The target is a helix-turn-helix protein from Jatrophihabitans: MQMRVRDLAALTAYVRLLGVSQRRLAGDAGVGHATVNHLLSGRRRHCSAETAAAIERALGCPSGLFFEPVDPVEARVLATRRVTR

The starting antibody Fv, with VH and VL each numbered sequentially: VH: EVQLVESGGGLVQPGGSLRLSCAASGYDISDYTLHWVRQAPGKGLEWVGYNFADYDVSNYNEKFKGRFTISSDKSKNTAYLQMNSLRAEDTAVYYCSRENEDDAFDYWGQGTLVTVSS VL: DIQMTQSPSSLSASVGDRVTITCRASQAIDDSLAWYQQKPGKAPKLLIYSASSLQTGVPSRFSGSGSGTDFTLTISSLQPEDFATYYCQEGYGVEITFGQGTKVEIK

Predicted complex (target, then binder):
Amino acid sequence: MQMRVRDLAALTAYVRLLGVSQRRLAGDAGVGHATVNHLLSGRRRHCSAETAAAIERALGCPSGLFFEPVDPVEARVLATRRVTR
Amino acid sequence: EVQLVESGGGLVQPGGSLRLSCAASGYDISDYTLHWVRQAPGKGLEWVGYNFADYDVSNYNEKFKGRFTISSDKSKNTAYLQMNSLRAEDTAVYYCSRENEDDAFDYWGQGTLVTVSS
Amino acid sequence: DIQMTQSPSSLSASVGDRVTITCRASQAIDDSLAWYQQKPGKAPKLLIYSASSLQTGVPSRFSGSGSGTDFTLTISSLQPEDFATYYCQEGYGVEITFGQGTKVEIK
């Protein structure tokens, strides 16, 4: 299942409030630094459900707060593109 | 078939302005970040910046901030590079390229030449 | 800013030779590195992404290795169509940096 950032401004504001660096967040989530950086900088909006869950867990927020499922049609299009991170 | 076609290059005087276009086909520019990369004659590749049409977010190589603006028009499936206050050292072939889901540039246009000369 | 240092700047080789090109990052960039091939008058072509993954349609004689700061592109048996300039590119953060390029010429 593919996920997308609900609201980039909300996500970046929350990370800023916590004062956690992107490198630390990536380490805590077990994901690559580039993945975290690109999601938070708005260079990329989509990720795997595993990545979304890992980031939310590392942020200590409720599941689904910052990431939402993409609709079935959009998910089919994204799945053909091979999301790796 | 994904294609990117740059246009708008040409001869311009120092201090002038020029807008380049990158027309995309075979995919929706809202789905992927689009980058501008330039190459001066006989030189290497230099990243200019990107736009992500979904968020309408742009970021730039610090070298170009204030002079270059990258934007897009989703309805035309086209990205733009507005270049102002052009200098001789901006003479280059300008490419647009799509960044794929693996953070690599998998499709490139053919390039458009910008010559800045009196 | 991340600096990418490519070596050598140029090399001469014969068809059938094994060629290696290196790229060094000024700080750790994990595996956030790609390799491109460019022929005169043409756009760059993606060869390798994520340091070691071969792009679809690229011959298996091309391979990439490394992580952190030191990366290598290898051509196991150089072919006539492989005479070109090669660039590494980091995509670790918001900005993108290319190496200065390595020109592979006929000996």

All structures and outcomes here are computed, with each effect judged by comparing predicted interfaces rather than by measurement.

How do VH Asp31→Phe, Phe52→Leu and Tyr55→Phe alter the predicted interaction with the target?

Result: It is diminished. VH Phe31 gives up a salt bridge to the target's Arg81 to pack against His46, Glu74, Val77 and Leu78. VH Phe55 picks up target Val5, but VH Leu52 only grazes the Arg43–Arg45 stretch that the old ring rested on. That lost packing may outweigh the gains.

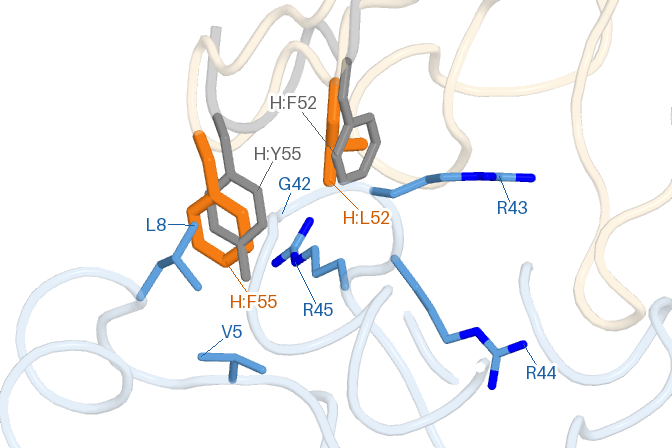
VH Tyr55→Phe and Phe52→Leu near target Val5, Leu8 and Arg43–Arg45, with old side chains gray, new ones orange and target residues blue. Each close-up shows one of several predicted models, with close polar atoms joined by dashes; the text follows the consensus of the predictions, so the two can differ.

Do VH Asp31→Glu and Thr33→Lys, with VL Tyr92→Trp, reduce predicted binding?

Result: Yes, sharply. The mutant has no reliable pose to inspect. VH Thr33 hydrogen-bonds to the backbone of target Arg43, so a lysine there might be repelled, while VL Trp92 lacks the hydroxyl of the tyrosine that bonded to target Arg23.

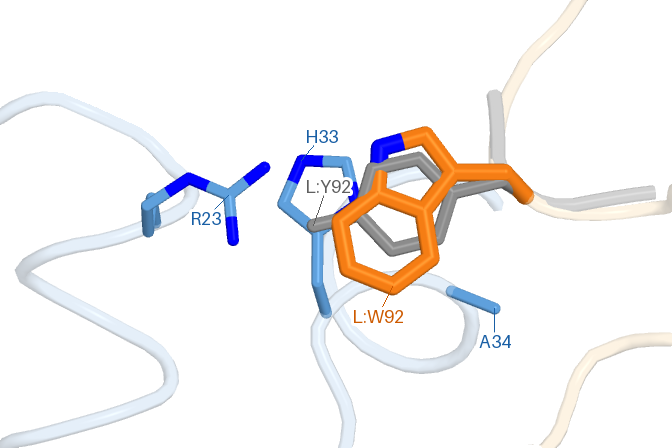
VL Tyr92→Trp overlaid on the parent's pose, near target Arg23, His33 and Ala34.

Is predicted binding worse or better with VH Asp103→Asn and VL Asp30→Ser?

Result: Worse. VH Asp103 packs against and hydrogen-bonds to target His38, whereas VL Asp30 only brushes His33. Removing two negative charges may be costly opposite so many arginines, but the mutant's pose is too uncertain to tell.

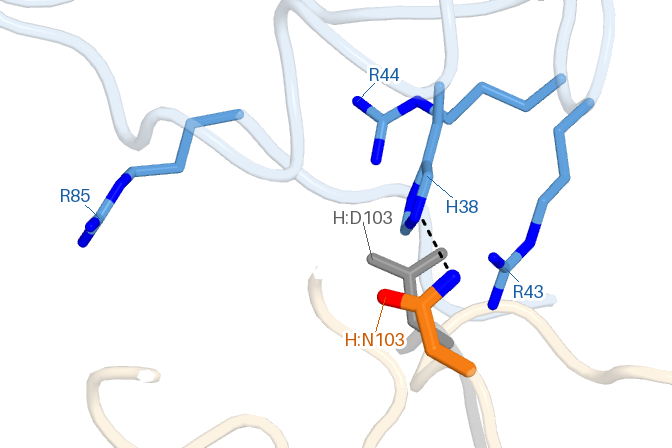
VH Asp103→Asn near target His38, Arg43 and Arg44.

If the parent sequence acquires VH His35→Trp and Tyr55→Gln, plus VL Ser32→Trp, which way is binding expected to move?

Result: Steeply downward. Again no dependable pose emerges. Two bulky tryptophans may crowd the interface near target Arg43 and Ala34, and glutamine removes the ring that lay against Leu8, Gly42 and Arg45.

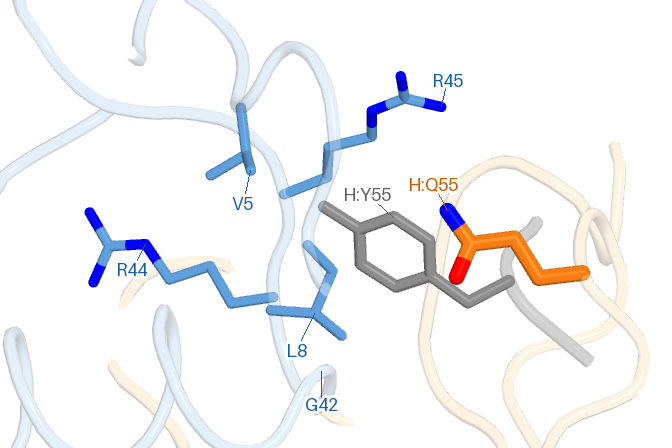
VH Tyr55→Gln overlaid on the parent's pose, near target Leu8, Gly42 and Arg45.

With VH Asp31→Ile and VL Val94→Thr, would the modelled binder hold on more firmly?

Result: Yes, more firmly, and this mutant becomes the parent sequence. VH Ile31 trades the salt bridge with target Arg81 for hydrophobic packing on Val77. VL Thr94 keeps a backbone hydrogen bond to target Arg43 but loses the one to Asn37. The shift also leaves VH Arg98 near target Arg81, a pairing of like charges.

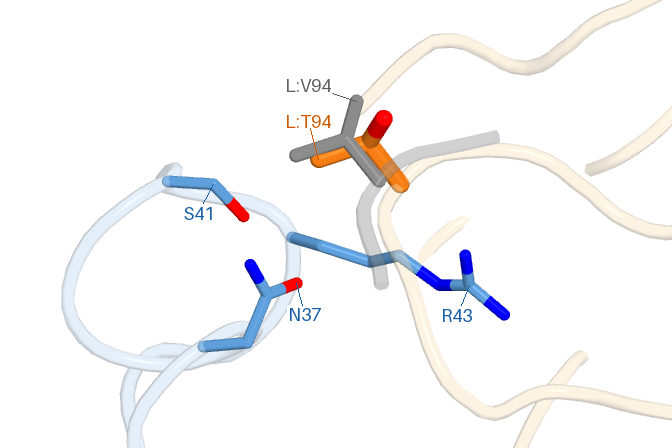
VL Val94→Thr near target Asn37, Ser41 and Arg43.

Do VH Thr33→Ser, Tyr50→Phe and Asp54→Glu do anything to predicted binding?

Result: Yes, they strengthen it, and all three are carried forward. VH Ser33 hydrogen-bonds to the backbone of target Arg43, where the parent's threonine only packs, and VH Phe50 stays against that arginine. VH Glu54 keeps the salt bridge to target Arg45 while escaping a close approach to Glu74, which plausibly eases repulsion.

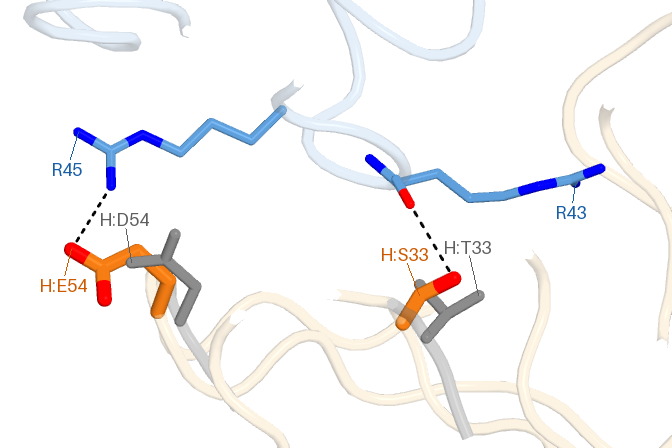
VH Asp54→Glu and Thr33→Ser near target Arg43 and Arg45.

What happens to the modelled interaction with VH Asp102→Gln and VL Asp30→Pro and Ile96→Glu?

Result: It is greatly diminished. VH Gln102 loses the salt bridge to target Arg81, and VL Pro30 makes no lasting contact. VL Glu96 replaces packing on target Arg43 with a salt bridge, but burying a charge carries a cost that the new bond may not repay.

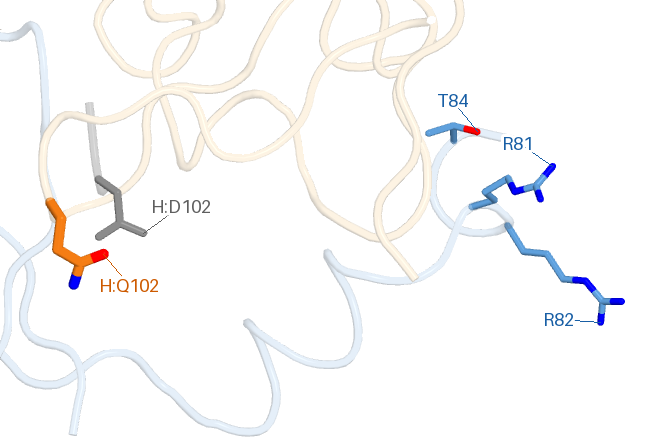
VH Asp102→Gln near target Arg81, Arg82 and Thr84.

Is binding predicted to fall with VH Phe52→Leu and Glu101→Gln, plus VL Tyr92→Thr?

Result: Yes, a long way. VH Leu52 loses the packing on target Arg45. VH Gln101 exchanges a salt bridge with Arg81 for a hydrogen bond to His46. VL Thr92 touches target Ala34 but abandons Arg23 and His33. Losing two aromatic rings at once is a plausible cause.

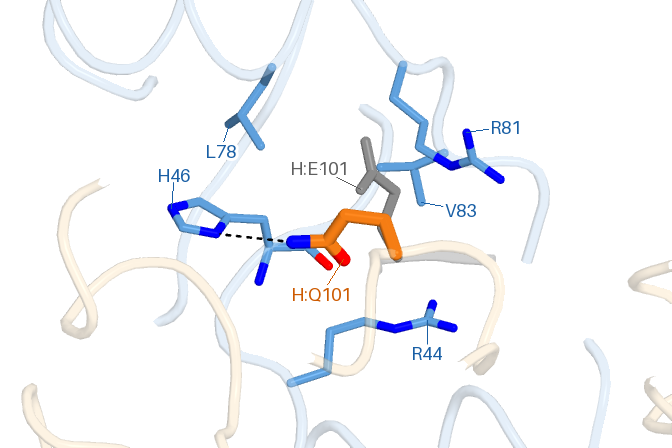
VH Glu101→Gln near target Arg44, His46 and Arg81.

Do VH Tyr32→Glu and VL Ser50→Glu make predicted binding better or worse?

Result: Worse. VL Glu50 turns a hydrogen bond with target Arg85 into a salt bridge, but VH Glu32 loses the ring's packing on Leu78 and hardly reaches Arg81. The bridge from VH Asp102 to target Arg81 also disappears. Extra negative charge seems not to make up for these losses.

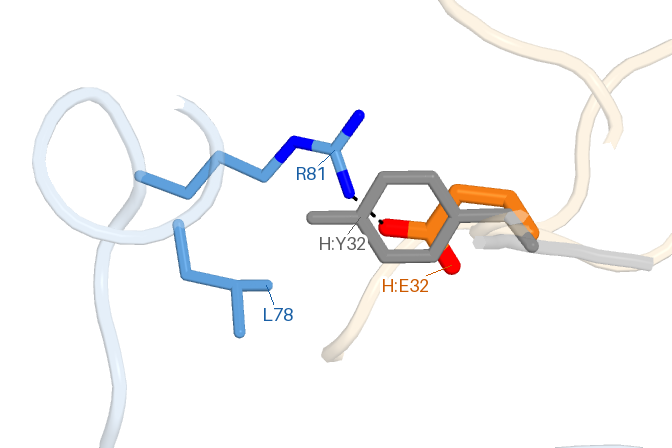
VH Tyr32→Glu near target Leu78 and Arg81.

Given VH Glu101→Thr and Asp106→Asn, with VL Ile96→Leu, where would predicted binding go?

Result: Downward, most likely. Both VH mutations remove salt bridges to target Arg81. VH Thr101 keeps the backbone bond to Arg44 and the packing on Val83, and VL Leu96 still lies against target Arg43. The lost bridges, with little new packing to replace them, may explain the decline.

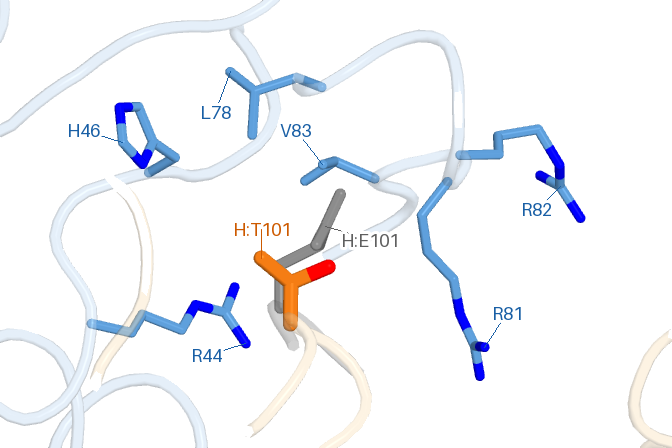
VH Glu101→Thr near target Arg44, Arg81 and Val83.

Would reverting VH Ile31→Asp give a firmer predicted hold?

Result: No, a far weaker one. VH Ile31 packs against the target's His46, Glu74 and Val77. Aspartate gains a salt bridge to Arg45, but it loses Val77 and sits close to the negative Glu74. Because this mutation comes alone, it is good evidence that the site prefers a hydrophobic side chain to an acid.

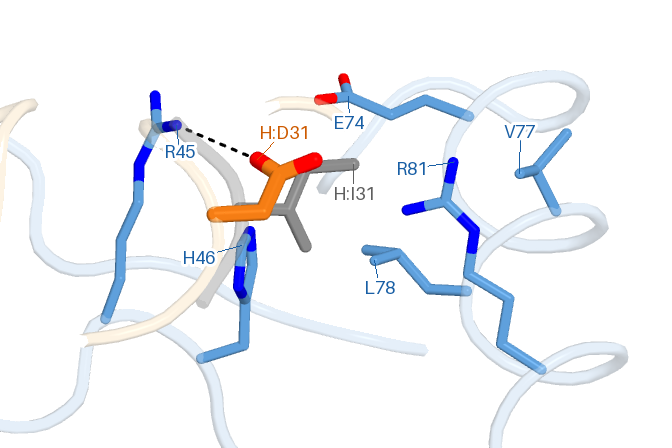
VH Ile31→Asp near target Arg45, His46, Glu74 and Val77.

Do VH Glu101→Met and Asp106→Ser affect predicted binding at all?

Result: Not really, and the parent sequence stays. The same two salt bridges to target Arg81 go, but VH Met101 now packs along Arg44, His46, Leu78 and Val83. Its long, flexible side chain may recover through packing what the charges supplied.

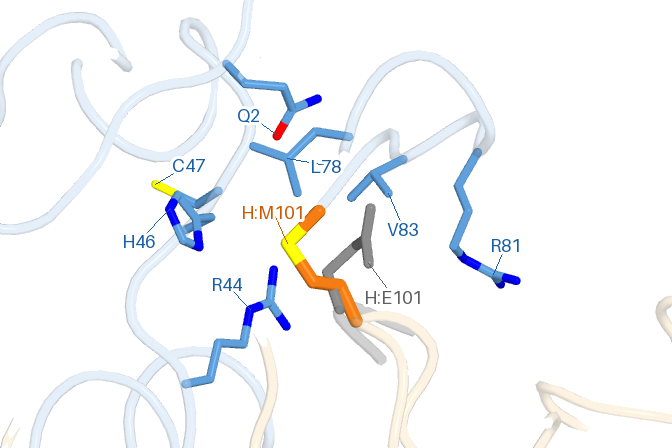
VH Glu101→Met near target Arg44, His46, Leu78 and Val83.

How does the predicted interaction respond to VH Tyr55→Phe with VL Gly91→Asp and Gly93→Asn?

Result: It is enhanced, and all three join the parent sequence. Both former glycines keep their backbone hydrogen bonds and gain side-chain contacts: VL Asp91 packs on target His38 and forms a salt bridge with Arg43, while VL Asn93 hydrogen-bonds to His33. VH Phe55 meets the target's hydrophobic Val5 and Leu8. It also appeared in the weaker first mutant, so its own contribution is unclear.

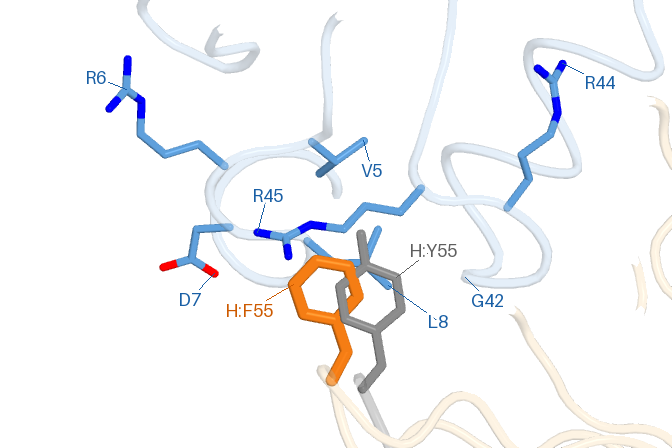
VH Tyr55→Phe near target Val5, Leu8 and Arg45.

Do VL Asp31→Gln and Tyr92→Val lower predicted binding?

Result: Yes, by a wide margin. VL Val92 seems too short to reproduce the tyrosine's packing on target His33. VL Asp31 only skims target Arg85, and glutamine makes no stable contact, though losing the charge could still matter at a distance.

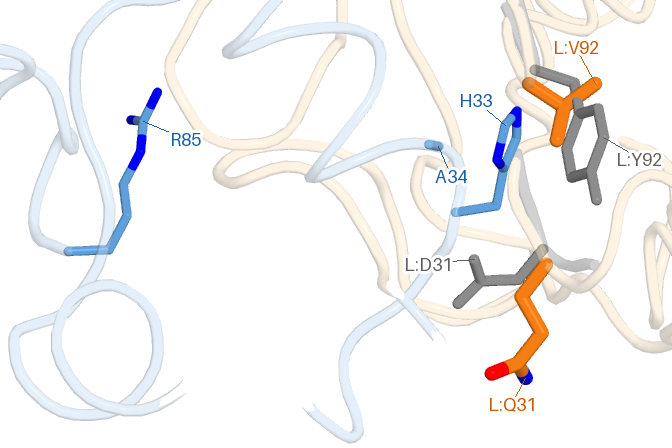
VL Tyr92→Val and Asp31→Gln near target His33, Ala34 and Arg85.

Is modelled binding worse or better with VL Asp31→Gln, Tyr92→His and Asn93→Leu?

Result: Much worse. VL His92, although aromatic, also falls away from target His33. VL Leu93 packs on His33 and Asn37 but cannot make asparagine's side-chain hydrogen bond. This mutant shares VL Gln31 with the previous one, so the loss cannot be pinned on the tyrosine alone.

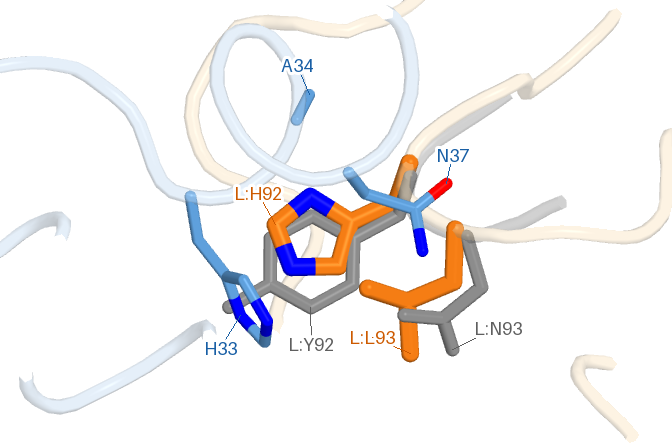
VL Asn93→Leu and Tyr92→His near target His33, Ala34 and Asn37.

Should the parent sequence take on VH Phe55→Val and Glu99→Gln, plus VL Thr94→Ser, which way would predicted binding head?

Result: Sharply downward. VH Val55 no longer reaches target Val5, Leu8 or Arg45, and VH Gln99 forfeits a salt bridge to Arg43. VL Ser94 loses its hydrogen bonds to the target and its packing on Ser41. The pose shifts, perhaps because three anchors loosen together.

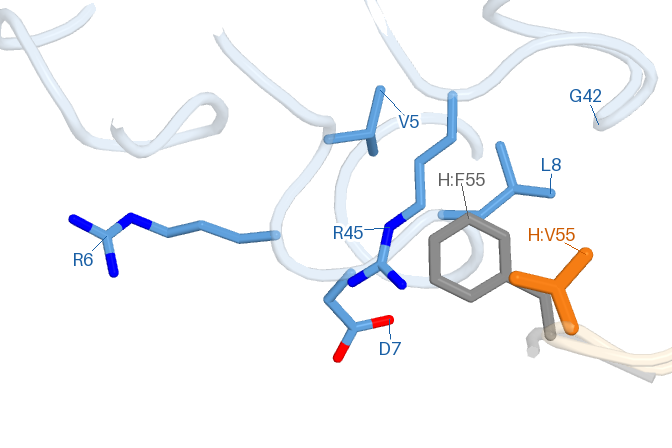
VH Phe55→Val near target Val5, Leu8, Gly42 and Arg45.

With VH Arg98→Gly, is the binder expected to grip more firmly?

Result: Yes, and the mutation is kept. VH Arg98 sits near target Arg81, and glycine, which makes no steady contact itself, probably helps by removing that repulsion. The neighbors adjust too: VH Glu101 moves its salt bridge from target Arg81 to Arg44, and VH Tyr32 gains packing on His46.

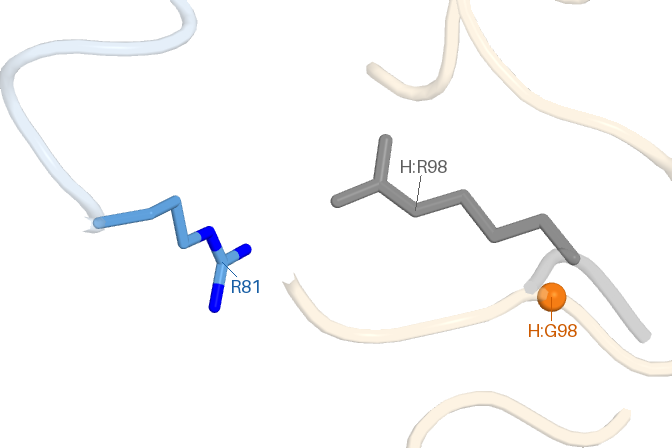
VH Arg98→Gly near target Arg81.

This mutant is the best design overall, with a confidently modelled interface and far better predicted binding than the start. It carries VH Ile31, Ser33, Phe50, Glu54, Phe55 and Gly98, with VL Asp91, Asn93 and Thr94.

Its sequence is: VH: EVQLVESGGGLVQPGGSLRLSCAASGYDISIYSLHWVRQAPGKGLEWVGFNFAEFDVSNYNEKFKGRFTISSDKSKNTAYLQMNSLRAEDTAVYYCSGENEDDAFDYWGQGTLVTVSS VL: DIQMTQSPSSLSASVGDRVTITCRASQAIDDSLAWYQQKPGKAPKLLIYSASSLQTGVPSRFSGSGSGTDFTLTISSLQPEDFATYYCQEDYNTEITFGQGTKVEIK

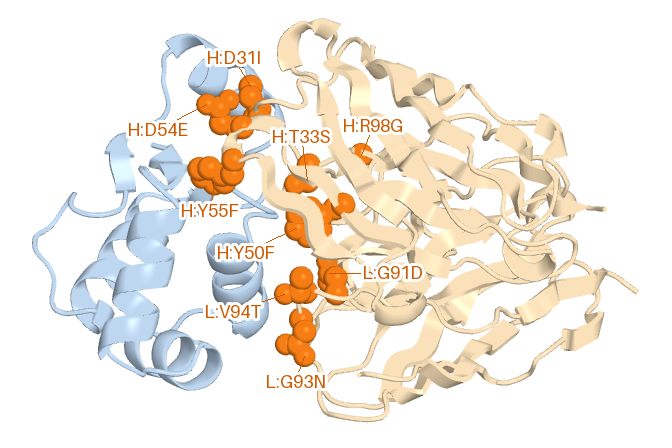
The final complex, with the target pale blue, the binder pale orange and side chains that differ from the start as orange spheres.

The predictions favor a binder that surrounds the target's Arg43–Arg45 loop with acids and aromatic rings. Target Arg43 takes salt bridges from VH Glu99 and VL Asp91, packing from VH His35 and Phe50, and a hydrogen bond to its backbone from VH Ser33. Target Arg44 pairs with VH Glu101 and Asp103, and Arg45 with VH Glu54 and Phe52. Position 101 has some latitude, since methionine is tolerated alongside VH Ser106.

Around that loop, the favored side chains are hydrophobic at VH 31, against target Val77, and aromatic at VH 32 and 55, against Leu78 and the Val5–Leu8 patch. The target's His33 and Asn37 suit hydrogen-bonding partners at VL 93 and 94. VL Tyr92 looks worth keeping, although it is never changed alone.

The clearest things to avoid, each tested singly, are aspartate at VH 31 near target Glu74 and arginine at VH 98 near target Arg81. The combined mutants also argue against shrinking the contacting rings, or giving up their packing for another charge, even on a target this rich in arginine.